# Changing a minibinder against SecB

The target is the preprotein translocase subunit SecB from Clostridium: MDLDKQPGISFDGIFLLTENFYRIPSMPDKLKIDINFSMVLNSSNDSFSNELTTNLVCFSEDNEKVLNFEFTFVGIFSVISEEKNMDIKHFMEHNSPAIIFPYIREHITNITQKAGINPILLPPVNILAMTKGIKNNIK

The starting design is a 70-residue minibinder: SRRRFDMSFSFDLDDDDDISLLELVDLFMAFFLLFLLEYGDEEDDEALEEAYEEMKEEFEEFLEEYRRNR

The two are predicted to dock like this:
Amino acid sequence: MDLDKQPGISFDGIFLLTENFYRIPSMPDKLKIDINFSMVLNSSNDSFSNELTTNLVCFSEDNEKVLNFEFTFVGIFSVISEEKNMDIKHFMEHNSPAIIFPYIREHITNITQKAGINPILLPPVNILAMTKGIKNNIK
Amino acid sequence: SRRRFDMSFSFDLDDDDDISLLELVDLFMAFFLLFLLEYGDEEDDEALEEAYEEMKEEFEEFLEEYRRNR
Repeated sequence: MDLDKQPGISFDGIFLLTENFYRIPSMPDKLKIDINFSMVLNSSNDSFSNELTTNLVCFSEDNEKVLNFEFTFVGIFSVISEEKNMDIKHFMEHNSPAIIFPYIREHITNITQKAGINPILLPPVNILAMTKGIKNNIK
Repeated sequence: SRRRFDMSFSFDLDDDDDISLLELVDLFMAFFLLFLLEYGDEEDDEALEEAYEEMKEEFEEFLEEYRRNR
């Protein structure tokens, strides 16, 4: 039996490293929206981190910046499996962002509500269903 | 060691759209996860860039259909 091929990785914690938010007092109806993710993976010996920066920038039709929301979460992980090279890289690249995304979503929800940027209706979002829908169109 | 992935997307909201910022971010998060699942192990930077541009075009087509069907 080969039990050593399963990754043993512990999610040790997450913290908000940076936070910048502003909006103009009166948001326009039409927006140009830029969404950016920057993920930096650092690993050494028996640990790695995922520094995931989210940036949302909105412009008016006249290209005035009307909203900027930038923040970084850092996820910290420990390796407890002896098969480190292949399983660690896969986990870093696939699983660690998936672990961080709920924190990003909660943070966006929290800050936009405090900032008075409420959609008229936010439908419940099922990421699994969205993944399936995107996969059907991309494949 | 250190590895970096940067992904960005631009979207124009018209008067007729009722899609929210959070909804757009959720859709792009799903796209980001799909790309990493399919190509995260790829070490050839040119192959990664080509794959990203191809998947981005498909994502844009998905978004147009998603907006129509809301």

The site has two parts. The binder's strand pairs, backbone to backbone, with target residues L31 to S43. Its first helix covers a hydrophobic surface that includes target I35, F37, M39, F101 and I108, with charged K89, E93 and R105 nearby.

All structures and outcomes here come from computed models of the complex, not from measurements. Each trial changes the parent, the best design so far, which stays in place unless a variant beats it.

## Trial 1: D15E + V25A + F31H

Does D15E + V25A + F31H leave binding intact? No, it impairs predicted binding. Binder V25 rests against target L56 and I108, which alanine hardly reaches, and binder E15 sits near the like-charged target D29. Either may outweigh the new contact between binder H31 and target I134.

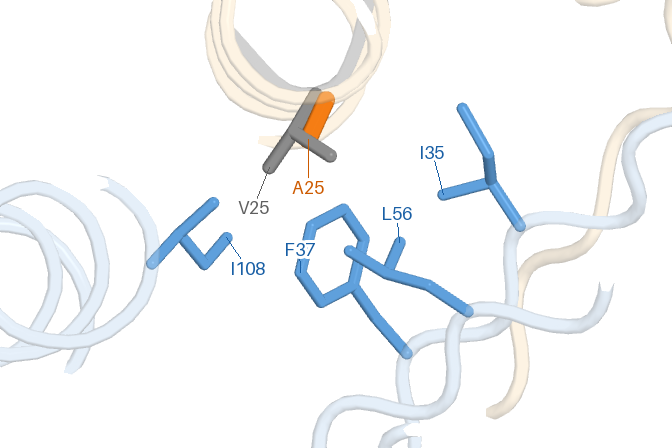
V25A, with the old side chain gray, the new one orange, and target I35, F37, L56 and I108 blue. Throughout, dashed lines are the polar contacts of just the one model drawn; the text goes by what most predictions agree on, which may be fewer bonds.

## Trial 2: L13V + L22I + M55V

Is L13V + L22I + M55V a gain-of-binding variant? No, it is predicted to lose binding. Binder position 13 stops packing against target L31, and position 22 loses target L122; position 55 has no lasting contact either way. The β-branched replacements may lack leucine's reach.

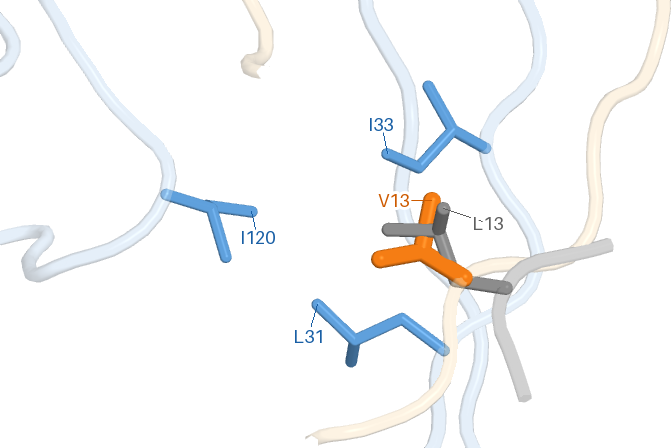
L13V beside target L31, I33 and I120.

## Trial 3: R3A + L36R

Is R3A + L36R a good or bad idea for binding? A bad one; modelled binding drops. The salt bridge to target E93 passes from binder R3 to R36, but position 36 gives up its hydrophobic contact with target M39, plausibly a poor trade.

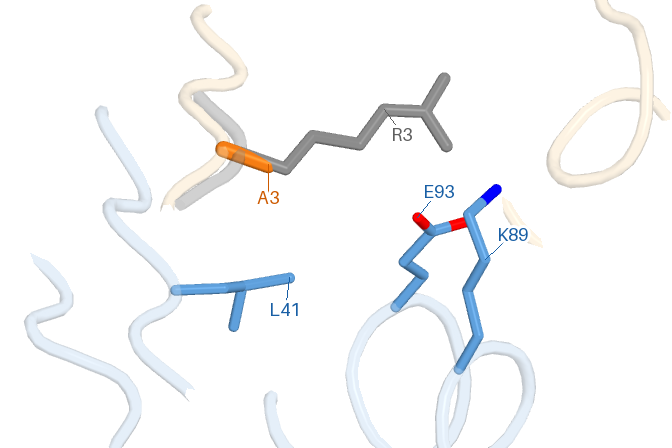
R3A beside target L41, K89 and E93.

## Trial 4: D6N + L13M + L37E

Does D6N + L13M + L37E retain, exceed or fall short of the parent's binding? It exceeds it in the prediction and becomes the parent.

Binder position 6 moves its hydrogen bond from target S38 to N36, which binder S8 now also bonds. Binder M13 and E37 keep their backbone bonds but lose packing against target L31 and H94, respectively. The polar pairing around target N36 may help, though no change is tested alone.

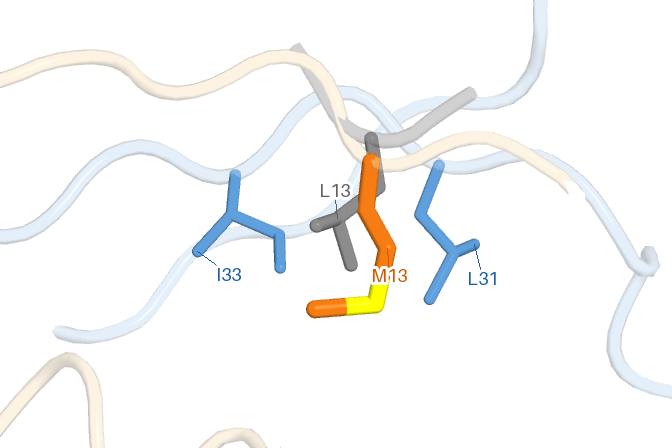
L13M beside target L31 and I33.

## Trial 5: M7L + F11Y + F32L

Is it true that M7L + F11Y + F32L binds less well than the parent? No, it is expected to bind about as well, and the parent stays. Binder positions 7 and 11 keep their backbone bonds. Binder L32 holds target F37 but loses M39 and F101, perhaps offset by new strand contacts with target L41.

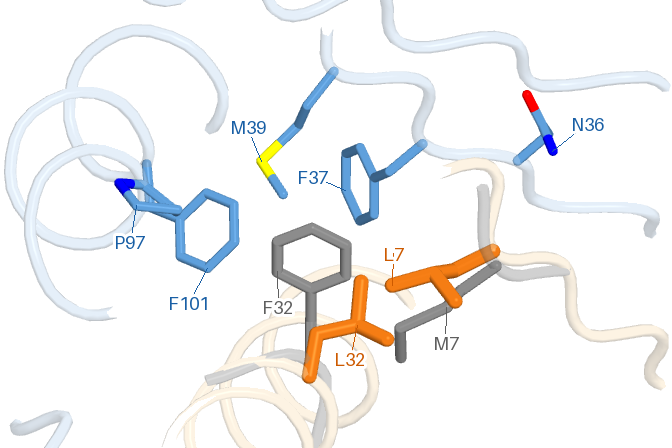
M7L and F32L among target N36, F37, M39 and F101.

## Trial 6: M13L + M29R

Does binding survive M13L + M29R intact? No, predicted binding is badly impaired. Binder position 13 keeps its contacts. Binder M29 lies against target F37, F101, I104 and R105, while arginine keeps only the first two. A positive charge probably suits neither the hydrophobic pocket nor the neighbouring target arginine.

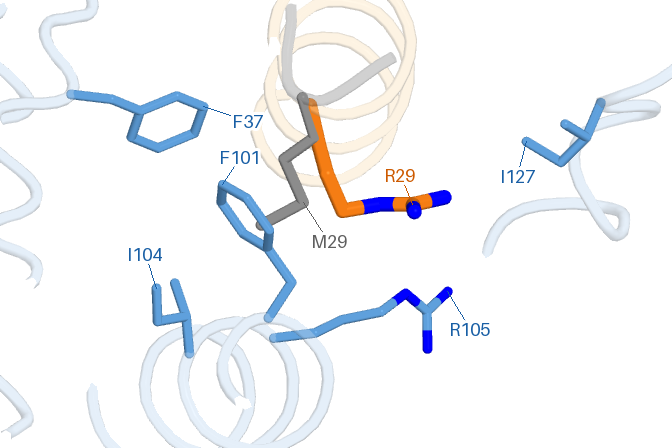
M29R among target F37, F101, I104 and R105.

## Trial 7: L36F + G40P + E43W

Should L36F + G40P + E43W count as a gain in binding? No, the computed loss is large. Binder position 36 shifts its packing from target M39 to H94, and position 43 forfeits its salt bridge with target K89. Proline may also distort the binder's loop.

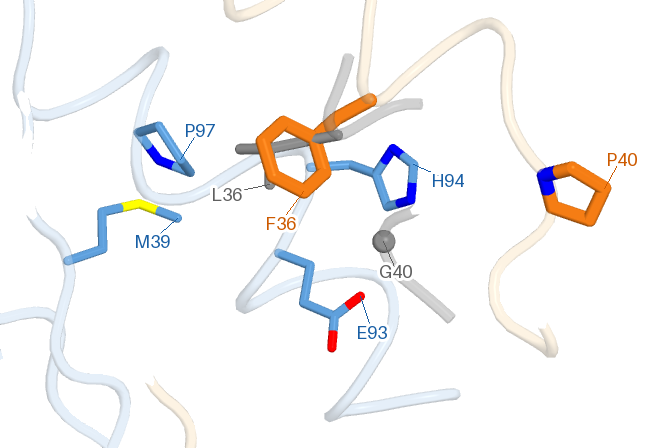
L36F and G40P near target M39, E93 and H94.

## Trial 8: S8T + S10P

Is S8T + S10P good or bad for binding? Bad; predicted affinity falls. Binder T8 still bonds to target N36, but binder P10 loses serine's hydrogen bond to target D34. Proline also generally fits poorly in a paired strand.

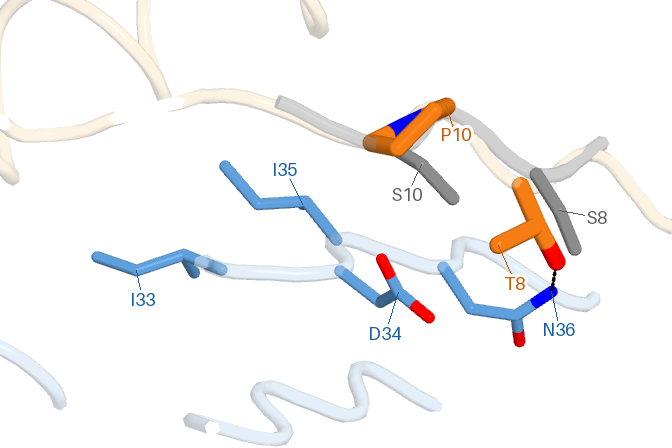
S8T and S10P along target I33 to N36.

## Trial 9: N6M + M7L + L33I

Does N6M + M7L + L33I match, beat or trail the parent? It trails far behind in modelled binding. Binder positions 6, 7 and 8 all lose hydrogen bonds to target N36, and position 33 exchanges target P97 for T131. Either disturbance could matter.

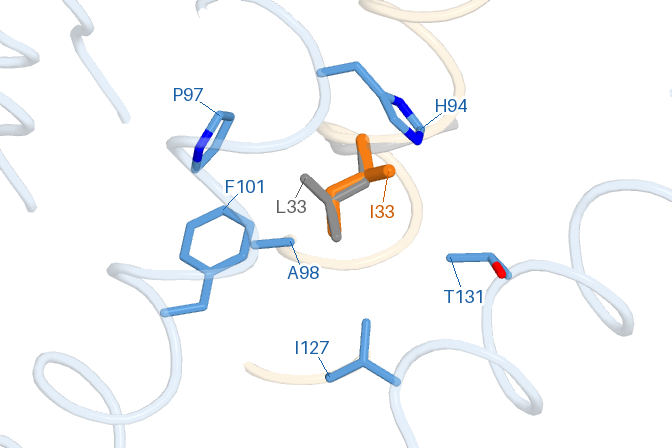
L33I near target P97, A98, F101 and T131.

## Trial 10: M7R + L24F

Is it true that M7R + L24F weakens binding? Yes, greatly, in the prediction. Binder F24 settles against target I33 and I35, but the pose shifts. Binder position 7 loses its backbone bonds to target N36 and F37, and binder S1 leaves target S43. Arginine may be hard to accommodate at this point in the strand.

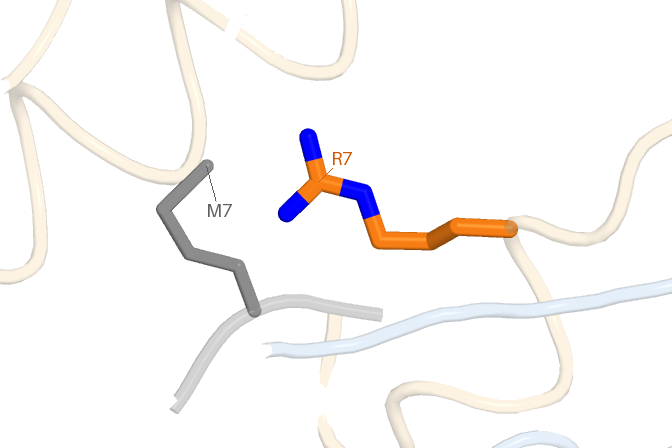
M7R, with the old binder laid onto the new pose and no target residue close enough to draw.

## Trial 11: F11Y + V25I

Does F11Y + V25I leave binding intact? Yes, and predicted binding improves, making this the parent.

Binder Y11 keeps the backbone pairing with target I33, and binder I25 meets target L56 and I108, as valine does. Isoleucine may fill that hydrophobic space better, consistent with the loss in the trial containing V25A. F11Y also appears in the neutral trial 5, but neither change is isolated.

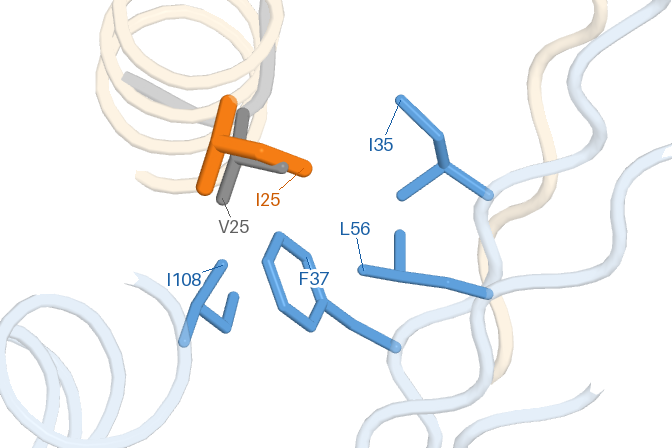
V25I among target I35, F37, L56 and I108.

## Trial 12: N6D + M13L + M29R

Does N6D + M13L + M29R gain binding? No, it loses heavily in the model. Binder D6 bonds to target S38 instead of N36, while position 13 keeps its contacts. Binder R29 retains only target F101, again suggesting a misplaced charge, although M13L accompanies it both times.

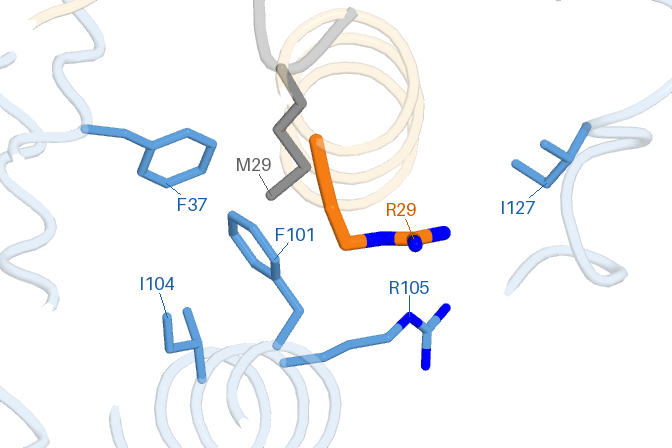
M29R beside target F37, F101, I104 and R105.

## Trial 13: L21K + L22V + L36P

Is L21K + L22V + L36P a good idea or a bad one? A bad one; computed binding drops sharply. The binder cannot be placed reliably, so its new contacts are unknown. In the parent, these leucines meet target I33, R105 and M39, respectively. Lysine adds charge, valine shortens reach, and proline may break the helix.

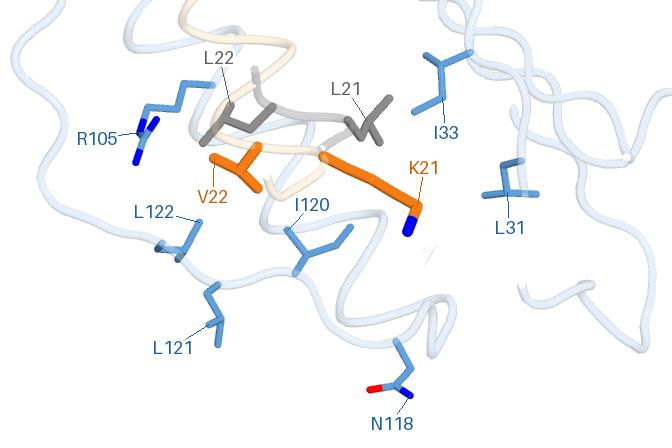
L21K and L22V near target I33, R105, I120 and L122.

## Trial 14: F9I + F28L

Does F9I + F28L retain, exceed or fall short of the parent's binding? It is predicted to fall short. Binder I9 still pairs with target I35, and binder L28 still meets target I35 and F37, so these contacts explain little. Binder I25 loses target L56, hinting at looser packing.

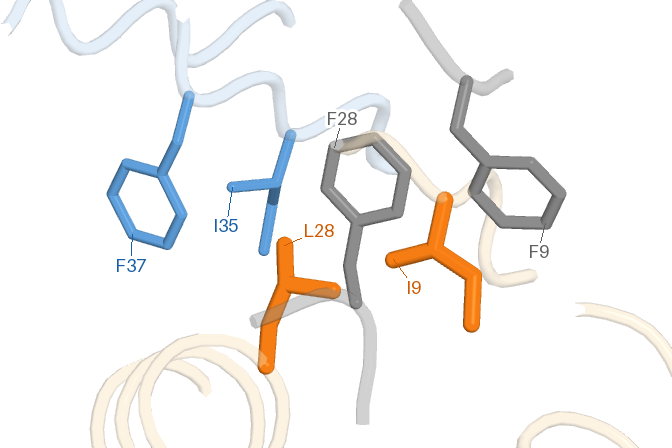
F9I and F28L beside target I35 and F37.

## Trial 15: R4P + F28A + L33I

Is it true that R4P + F28A + L33I binds less well than the parent? Yes, far less well in the model. Binder P4 only grazes target V40, and the strand's tip detaches from target S43. Binder A28 keeps its partners with much less bulk, while position 33 again trades target P97 for T131. All three may contribute.

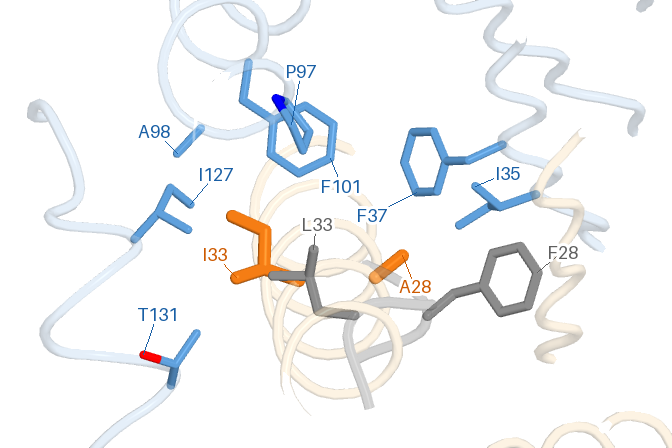
F28A and L33I among target I35, F37, P97 and F101.

## Trial 16: S1G + M7L

Does S1G + M7L preserve binding? Yes, predicted binding is essentially untouched, and the parent stays. Binder G1 loses serine's extra hydrogen bond to target S43, but both positions keep their backbone bonds, which seem to matter more.

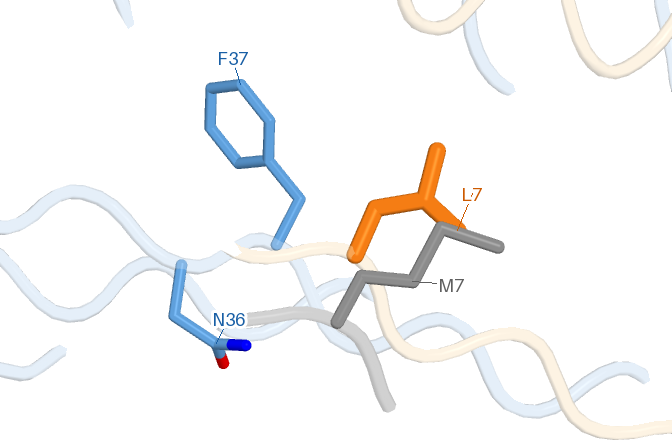
M7L beside target N36 and F37.

## Trial 17: L27G + A51G

Is L27G + A51G a gain-of-binding variant? No, the computed effect is neutral, and it is not carried forward. Neither original residue has a lasting target contact, and binder G27 merely brushes target M130 and I134, which may explain the tolerance.

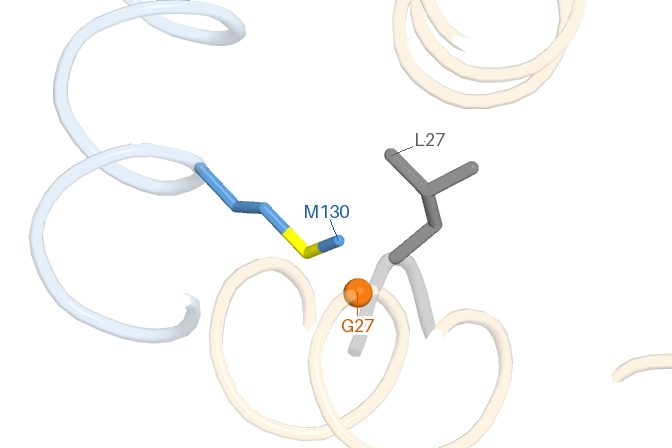
L27G near target M130.

## The final design

The best design comes from trial 11 and carries D6N + F11Y + L13M + V25I + L37E. Its interface is confidently modelled, and its predicted binding is far better than that of the start.

Its sequence is: SRRRFNMSFSYDMDDDDDISLLELIDLFMAFFLLFLEEYGDEEDDEALEEAYEEMKEEFEEFLEEYRRNR

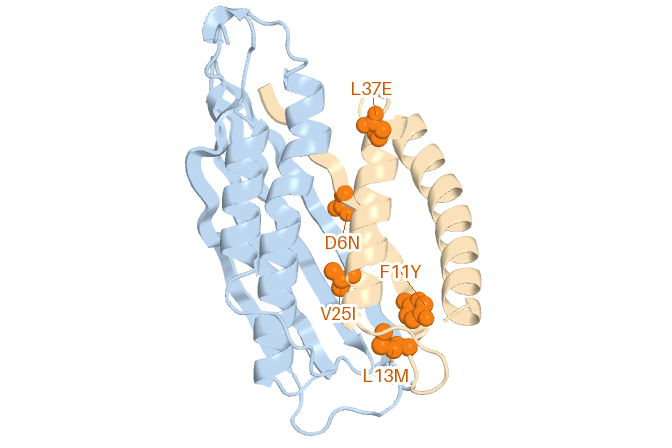
The final complex, with the target pale blue, the binder pale orange, and side chains that differ from the start as orange spheres.

## What this target wants

The predictions favor an unbroken binder strand paired with target L31 to S43. Binder positions 6, 8 and 10 suit small polar side chains that bond to target N36 and D34. Binder position 7 accepts methionine or leucine, and position 11 phenylalanine or tyrosine.

On the binder's helix, they favor a well-filled hydrophobic face: isoleucine at 25, phenylalanine at 28, methionine at 29, and leucine at 21, 22, 33 and 36. Acidic residues complete the edge, with binder D26 pairing with target R105 and binder E43 with target K89.

They argue against proline in the binder's strand or helix, positive charge at 7, 21, 29 or 36, smaller side chains at 25 or 28, and isoleucine at 33. Because every trial combines changes, these preferences for single positions remain inferences.